Nanobody mutations at the surface of a Bet v 1 family protein

A tyrosine on a target loop is the most distinctive residue of this site, offering both an aromatic ring and a hydrogen-bonding hydroxyl beside helices lined with aliphatic and acidic side chains. The target is a Bet v I/major latex protein domain-containing protein from Lamiales, and the binder is a 114-residue nanobody. All structures and outcomes here come from prediction, with nothing measured in the laboratory.

Target sequence: MGKLVSQISIRWEGEVFQLFLSPNHFSNICPDIIHSVDLVASQWGSVDSIILWNYNIEIIEAVNYENKSIRYKVIEGDVMQVYNEFKICVDVSAINEEENLVTWTNEYDKKSEAMPEPTLILEAGLAMTKQIENHPIIFPN

Starting nanobody: QVQLVESGGGLVQAGGSLRLSCAASGSSFRFFNMGWYRQAPGKQRELVAAIRFLGIINYADSVKGRFTLSRDNAKNTVYLQMNSLKPEDTAVYYCNVGGRRSYWGQGTQVTVSS

Numbering is sequential along each chain rather than by an antibody scheme. Mutations are always in the nanobody, and each step is made from, and compared with, the best design so far, called the current lead.

Step 1 puts isoleucine in place of Asn33, phenylalanine in place of Arg52 and valine in place of Gly99, and gives a poorer predicted binder. No reliable pose emerges. Asn33 in CDR1 lay against target Tyr55, and Arg52 in CDR2 formed a salt bridge with target Asp78. Replacing polar groups here may be costly, but the three effects cannot be separated.

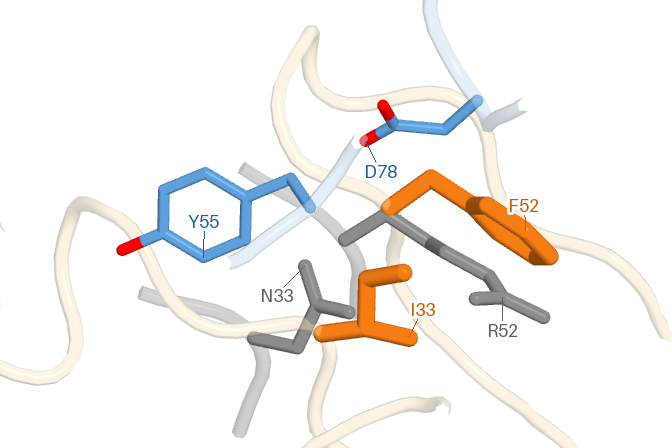
Phenylalanine in place of Arg52 and isoleucine in place of Asn33 near target Tyr55 and Asp78, with old side chains gray, new ones orange and target residues blue. Throughout, dashed lines are the polar contacts of just the one model drawn; the text goes by what most predictions agree on, which may be fewer bonds.

In step 2, threonine in place of Ser27, with leucine in place of both Arg52 and Ile56, leaves predicted binding about level. The hydrogen bond from position 27 to target Asp32 and the salt bridge to target Asp78 disappear. Leu52 instead rests on target Asp78 and Gln81, and Leu56 on target Met115, which may compensate. The starting design remains the current lead.

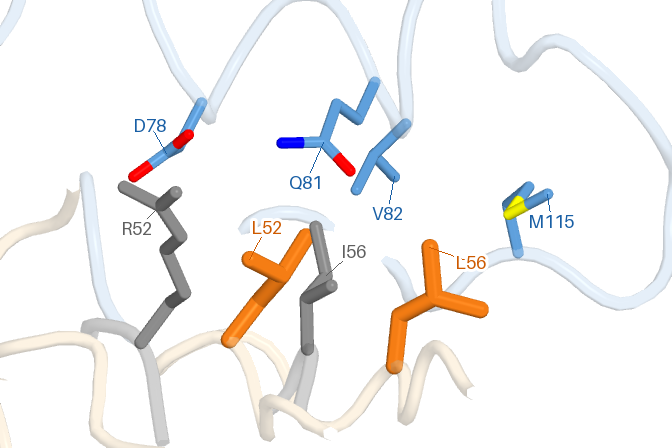
Leucine in place of Arg52 and of Ile56, with target Asp78, Gln81, Val82 and Met115.

Threonine in place of Ile57, step 3, outperforms the current lead in silico and is carried forward. Neither side chain at this CDR2 position touches the target consistently. The binder's Phe53 gains contact with target Tyr55, so any benefit is probably indirect.

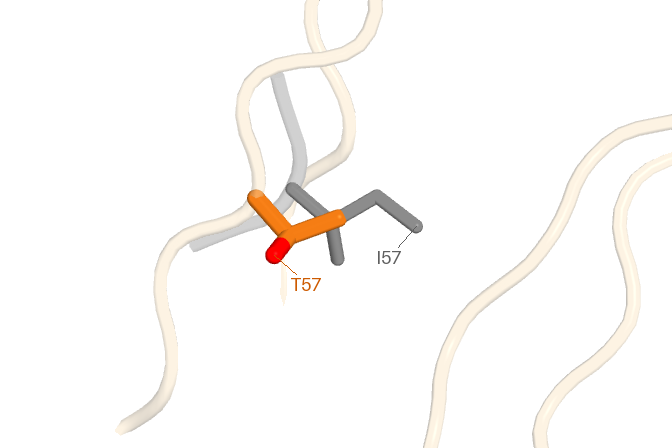
Threonine in place of Ile57, with no target residue close enough to draw.

Step 4, valine in place of Ser27 and leucine in place of Gly99, is strongly disfavored by the calculation. Valine cannot make the serine's hydrogen bond to target Asp32, and leucine adds bulk in CDR3 where glycine only grazed target His35 and Tyr55. Without a dependable pose, the cause is uncertain.

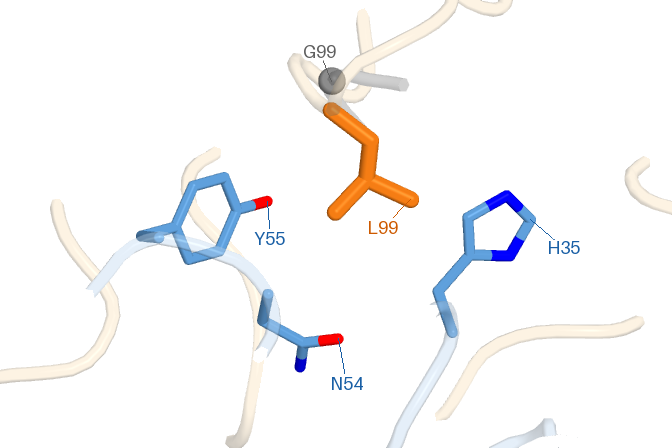
Leucine in place of Gly99, with target His35, Asn54 and Tyr55.

Step 5 combines valine in place of Ser27 with leucine in place of both Phe32 and Gly99, and is a much poorer predicted binder. Again the pose is unresolved. Removing the ring that lay on target Asp32, Ile33 and His35 does not rescue the previous pair.

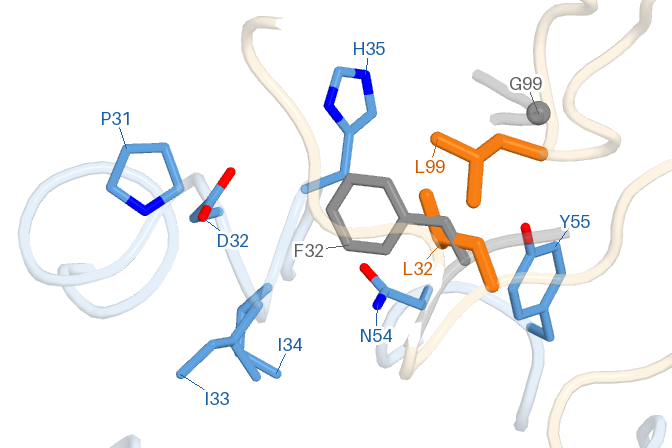
Leucine in place of Phe32 and of Gly99, beside target Pro31 to His35 and Tyr55.

Isoleucine in place of Phe31, alone in step 6, is predicted to destabilize the complex severely. The CDR1 ring sat among target Ile33, Leu120, Glu123 and Ala124, and the variant has no trustworthy pose. A shorter, branched side chain probably cannot span this largely nonpolar patch.

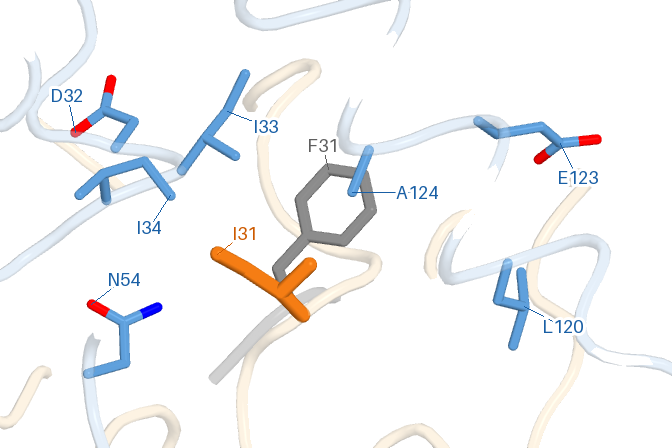
Isoleucine in place of Phe31, with target Ile33, Leu120, Glu123 and Ala124.

With leucine in place of both Phe32 and Gly99, step 7 underperforms in silico. Both leucines only brush the target, and the hydrogen bonds from Ser27 to target Asp32 and from Asn33 to target Tyr55 are lost. The decline is milder than in step 5, which differs only by Val27, suggesting that valine adds its own penalty.

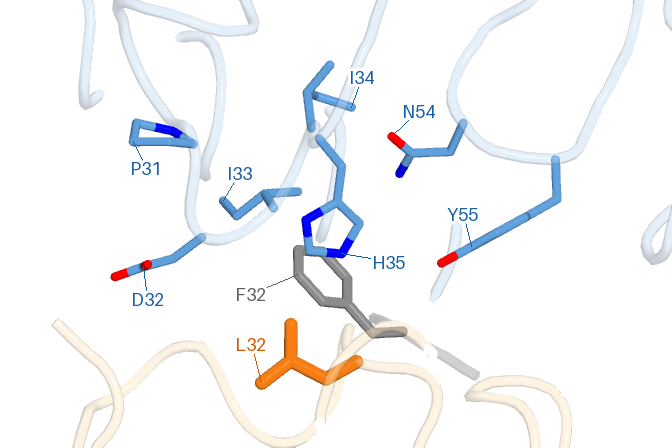
Leucine in place of Phe32, beside target Asp32, Ile33 and His35.

The calculation disfavors step 8, valine in place of Asn33. Valine keeps the backbone hydrogen bond and packing with target Tyr55, but lacks the amide that bonds to target Asp78 in the current lead. The binder's Phe53 also leaves target Tyr55. A polar side chain appears to suit this spot better.

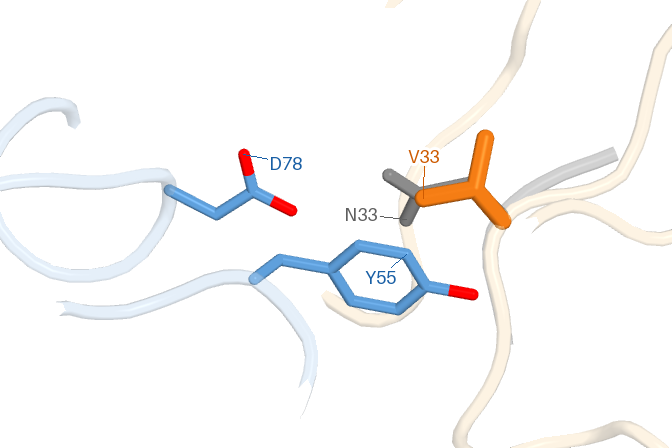
Valine in place of Asn33, with target Tyr55 and Asp78.

Step 9, aspartate in place of Ser28 and leucine in place of Phe32, yields a poorer predicted binder. Asp28 gains a backbone hydrogen bond with target Asp32, but Leu32 gives up the ring's packing on target Asp32, Ile33 and His35. The binder's Phe31 also loses target Glu123. The lost packing may outweigh the new bond.

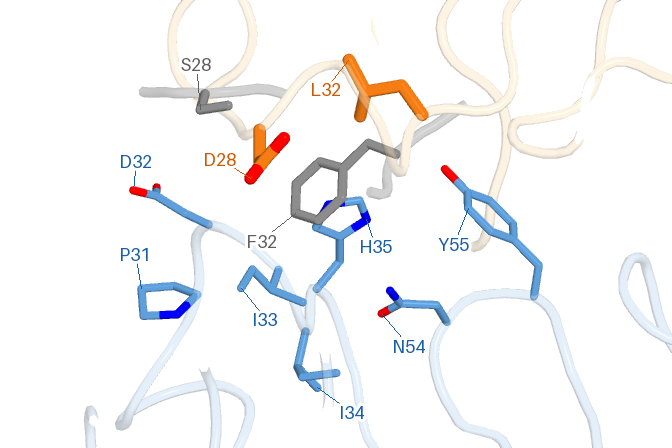
Leucine in place of Phe32 and aspartate in place of Ser28, beside target Pro31 to His35.

Lysine in place of Leu54 and serine in place of Ile56 make step 10 a far poorer predicted binder, with no credible pose. Leu54 nestled against target Asp78, Val79 and Ile121, and Ile56 against target Gln81 and Val82. A charged and a small polar side chain plausibly suit this mostly hydrophobic surface badly.

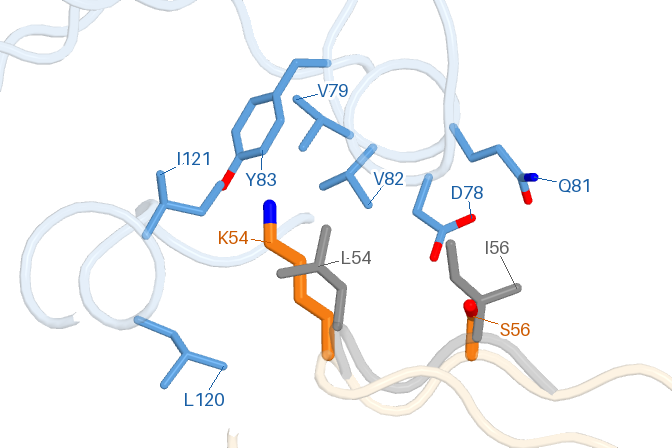
Lysine in place of Leu54 and serine in place of Ile56, laid onto the earlier pose with target Asp78, Val79, Gln81, Val82 and Ile121.

Step 11, aspartate in place of Ser28 and leucine in place of Gly99, is predicted to stabilize the complex and becomes the current lead. The pose shifts, and Leu99 lies along target Asp32 to His35, taking over contacts with target Ile33 and His35 from the binder's Phe32. The binder's Phe31 reaches target Ala127, while Asp28 makes no lasting contact. Both mutations appeared in disfavored combinations, so their value seems to depend on context.

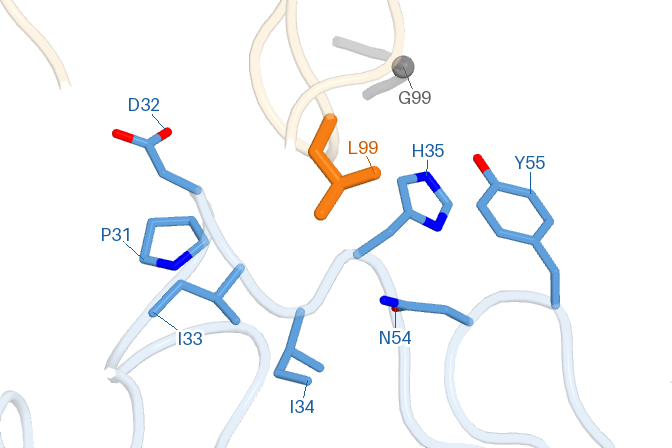
Leucine in place of Gly99 beside target Asp32 to His35, with the old binder laid onto the new pose.

Tyrosine in place of Phe31, leucine in place of Phe32 and histidine in place of Phe53 underperform by a wide margin in silico in step 12. In a shifted pose, Tyr31 bonds to the backbone of target Leu120 and Ala124 but loses target Glu123 and Ala127. Leu32 hardly reaches the target, and His53 gives up the packing on target Leu120 and Ile121. Added polarity on this nonpolar face is a possible cause.

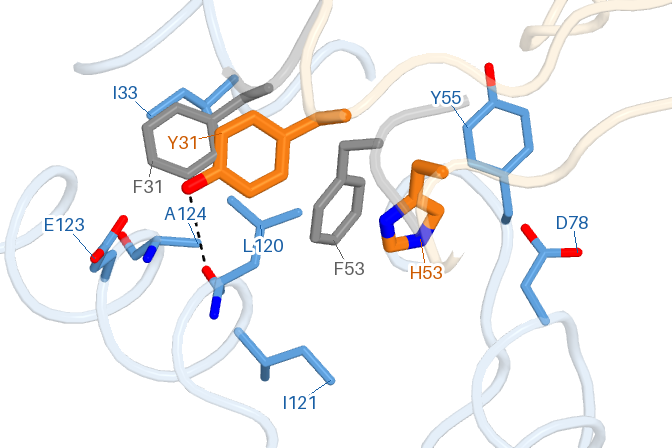
Tyrosine in place of Phe31 and histidine in place of Phe53, with target Ile33, Leu120, Ile121 and Ala124.

Step 13 places methionine in place of Leu54 and asparagine in place of Ile56, and the calculation strongly disfavors it. No pose is reliable. Methionine stays hydrophobic but changes the shape presented to target Val79 and Ile121, while asparagine removes aliphatic bulk beside target Gln81. Either could matter.

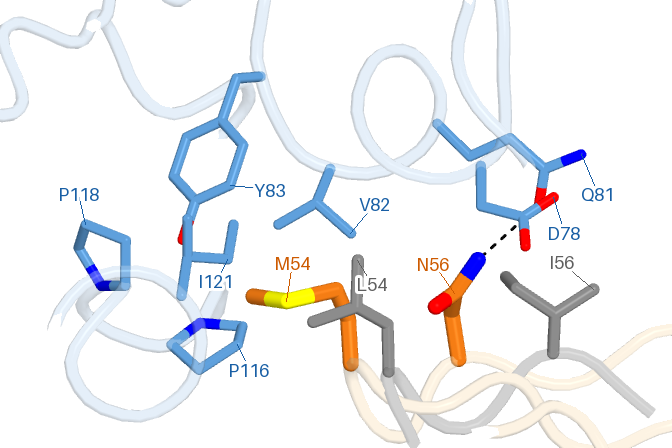
Methionine in place of Leu54 and asparagine in place of Ile56, with target Asp78, Gln81, Val82 and Ile121.

Glycine in place of Asn33, threonine in place of Met34 and proline in place of Leu99, step 14, are predicted to destabilize the complex greatly. The pose moves, and Gly33 has only a backbone bond to target Tyr55. Pro99 touches target His35 and Tyr55 but leaves target Asp32 to Ile34 uncovered by this position. Position 34 makes no steady contact before or after.

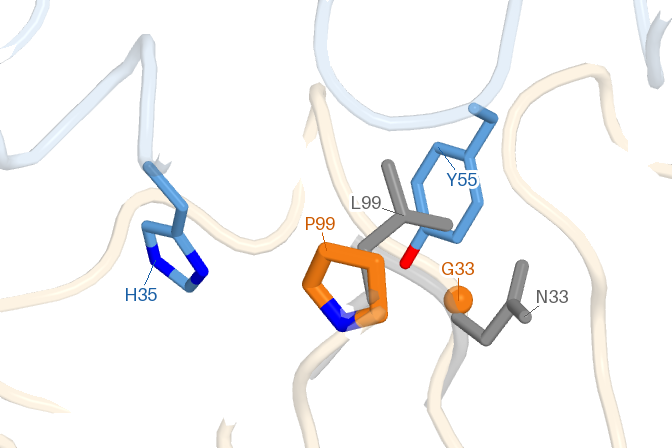
Proline in place of Leu99 and glycine in place of Asn33 near target His35 and Tyr55, with the old binder laid onto the new pose.

Step 15, leucine in place of Phe32, alanine in place of Met34 and methionine in place of Phe53, is a much better predicted binder and becomes the current lead. Leu32 keeps contact with target Asp32, Met53 keeps target Leu120 but not Ile121, and Ala34 stays off the interface. Elsewhere, the binder's Arg101 meets target Pro31 and its Tyr103 bonds to target Asp32. Smaller side chains may let CDR3 settle closer, though no single mutation can be credited.

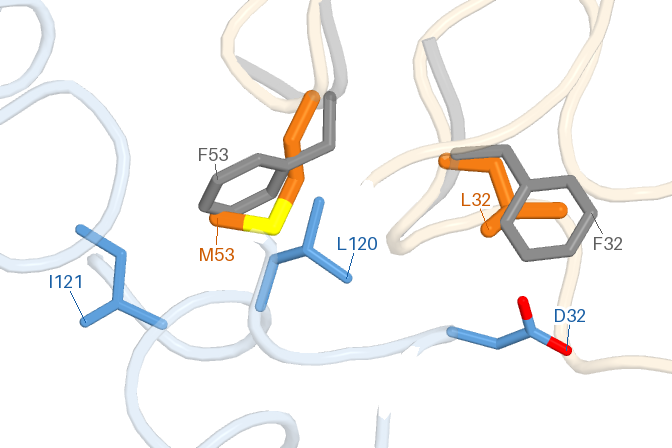
Methionine in place of Phe53 and leucine in place of Phe32, with target Asp32, Leu120 and Ile121.

In step 16, lysine in place of Arg30 and isoleucine in place of Leu54 underperform heavily in silico. Arg30 lay on target Leu120 and paired with target Glu123. Lysine keeps the charge and isoleucine the size, yet no dependable pose results, hinting that shape matters at one or both positions.

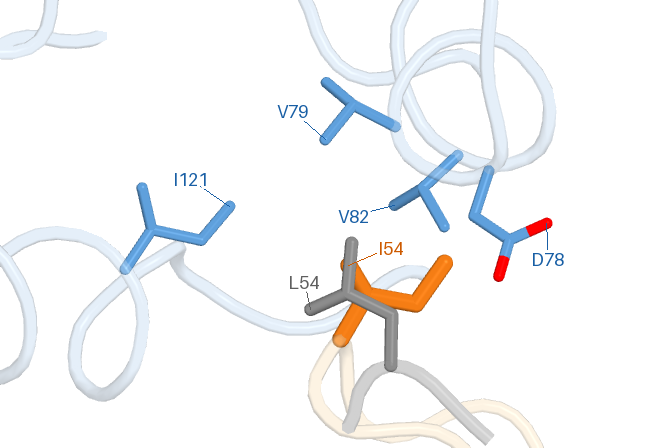
Isoleucine in place of Leu54, with target Asp78, Val79, Val82 and Ile121.

Phenylalanine in place of Leu54, alone in step 17, is strongly disfavored by the calculation. The pose is again unresolved. The space between target Asp78, Val79 and Ile121 seems to fit leucine specifically, so hydrophobicity alone is not enough.

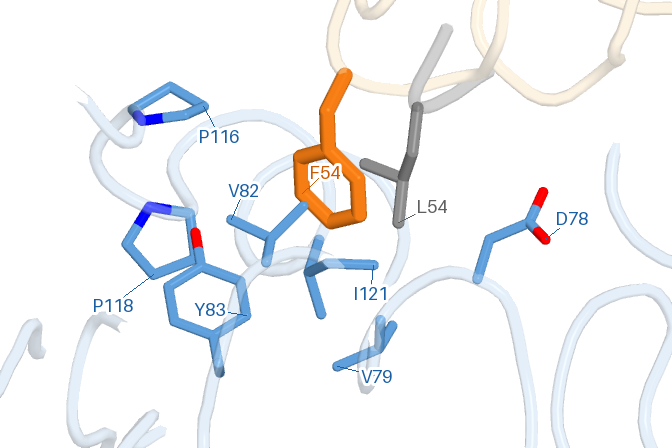
Phenylalanine in place of Leu54, with target Asp78, Val79, Val82 and Ile121.

Step 18, phenylalanine in place of Met53 and proline in place of Leu99, gives a far poorer predicted binder. The pose shifts, Pro99 trades target Ile33 for Asn54 and Tyr55, and the binder's Ser27 and Leu32 both leave target Asp32. Phe53 still packs on target Leu120 and was present in earlier leads, so proline is the likelier cause, although it is never tested alone.

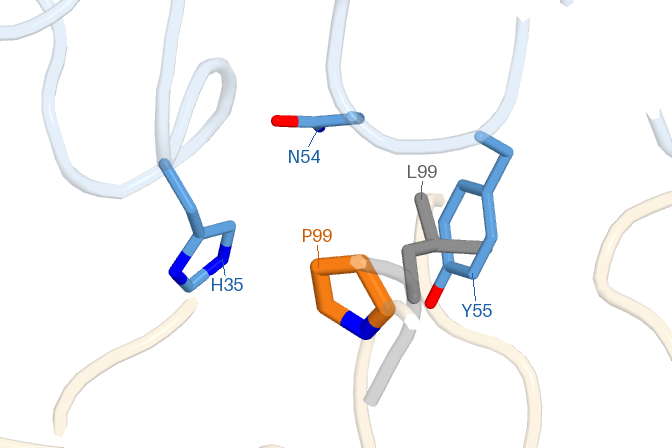
Proline in place of Leu99 near target His35, Asn54 and Tyr55, with the old binder laid onto the new pose.

The best design is that of step 15, which carries Asp28, Leu32, Ala34, Met53, Thr57 and Leu99. It is a far better predicted binder than the start, with a confidently modelled interface.

Final nanobody: QVQLVESGGGLVQAGGSLRLSCAASGSDFRFLNAGWYRQAPGKQRELVAAIRMLGITNYADSVKGRFTLSRDNAKNTVYLQMNSLKPEDTAVYYCNVGLRRSYWGQGTQVTVSS

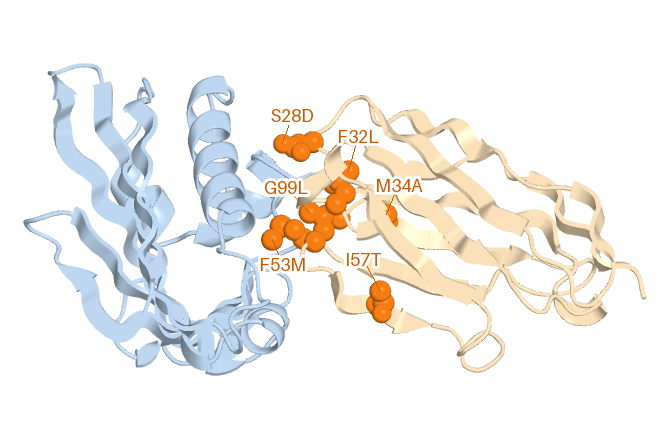
The whole final complex, with the target pale blue, the binder pale orange and side chains that differ from the start as orange spheres.

Against this target, the predictions favor well-fitted nonpolar side chains on the helices: Phe31 across target Leu120, Ala124 and Ala127, Leu54 against target Val79 and Ile121, methionine or phenylalanine at 53, and an aliphatic residue at 56. Leu99 covers target Ile33 and His35, and Leu32 is favored only in the combination with Ala34 and Met53. Around these, the predictions favor polar partners: Asn33 for target Tyr55, Arg30 for target Glu123, and Ser27, Arg101 and Tyr103 for target Asp32. Arg52 pairs with target Asp78 but appears replaceable.

The clearest changes to avoid are isoleucine at 31, valine at 33 and phenylalanine at 54, each disfavored alone, and valine at 27, which worsens an otherwise identical variant. Other replacements of Leu54, polar residues at 53 or 56, and proline at 99 also fare badly in the calculation, though only in combinations.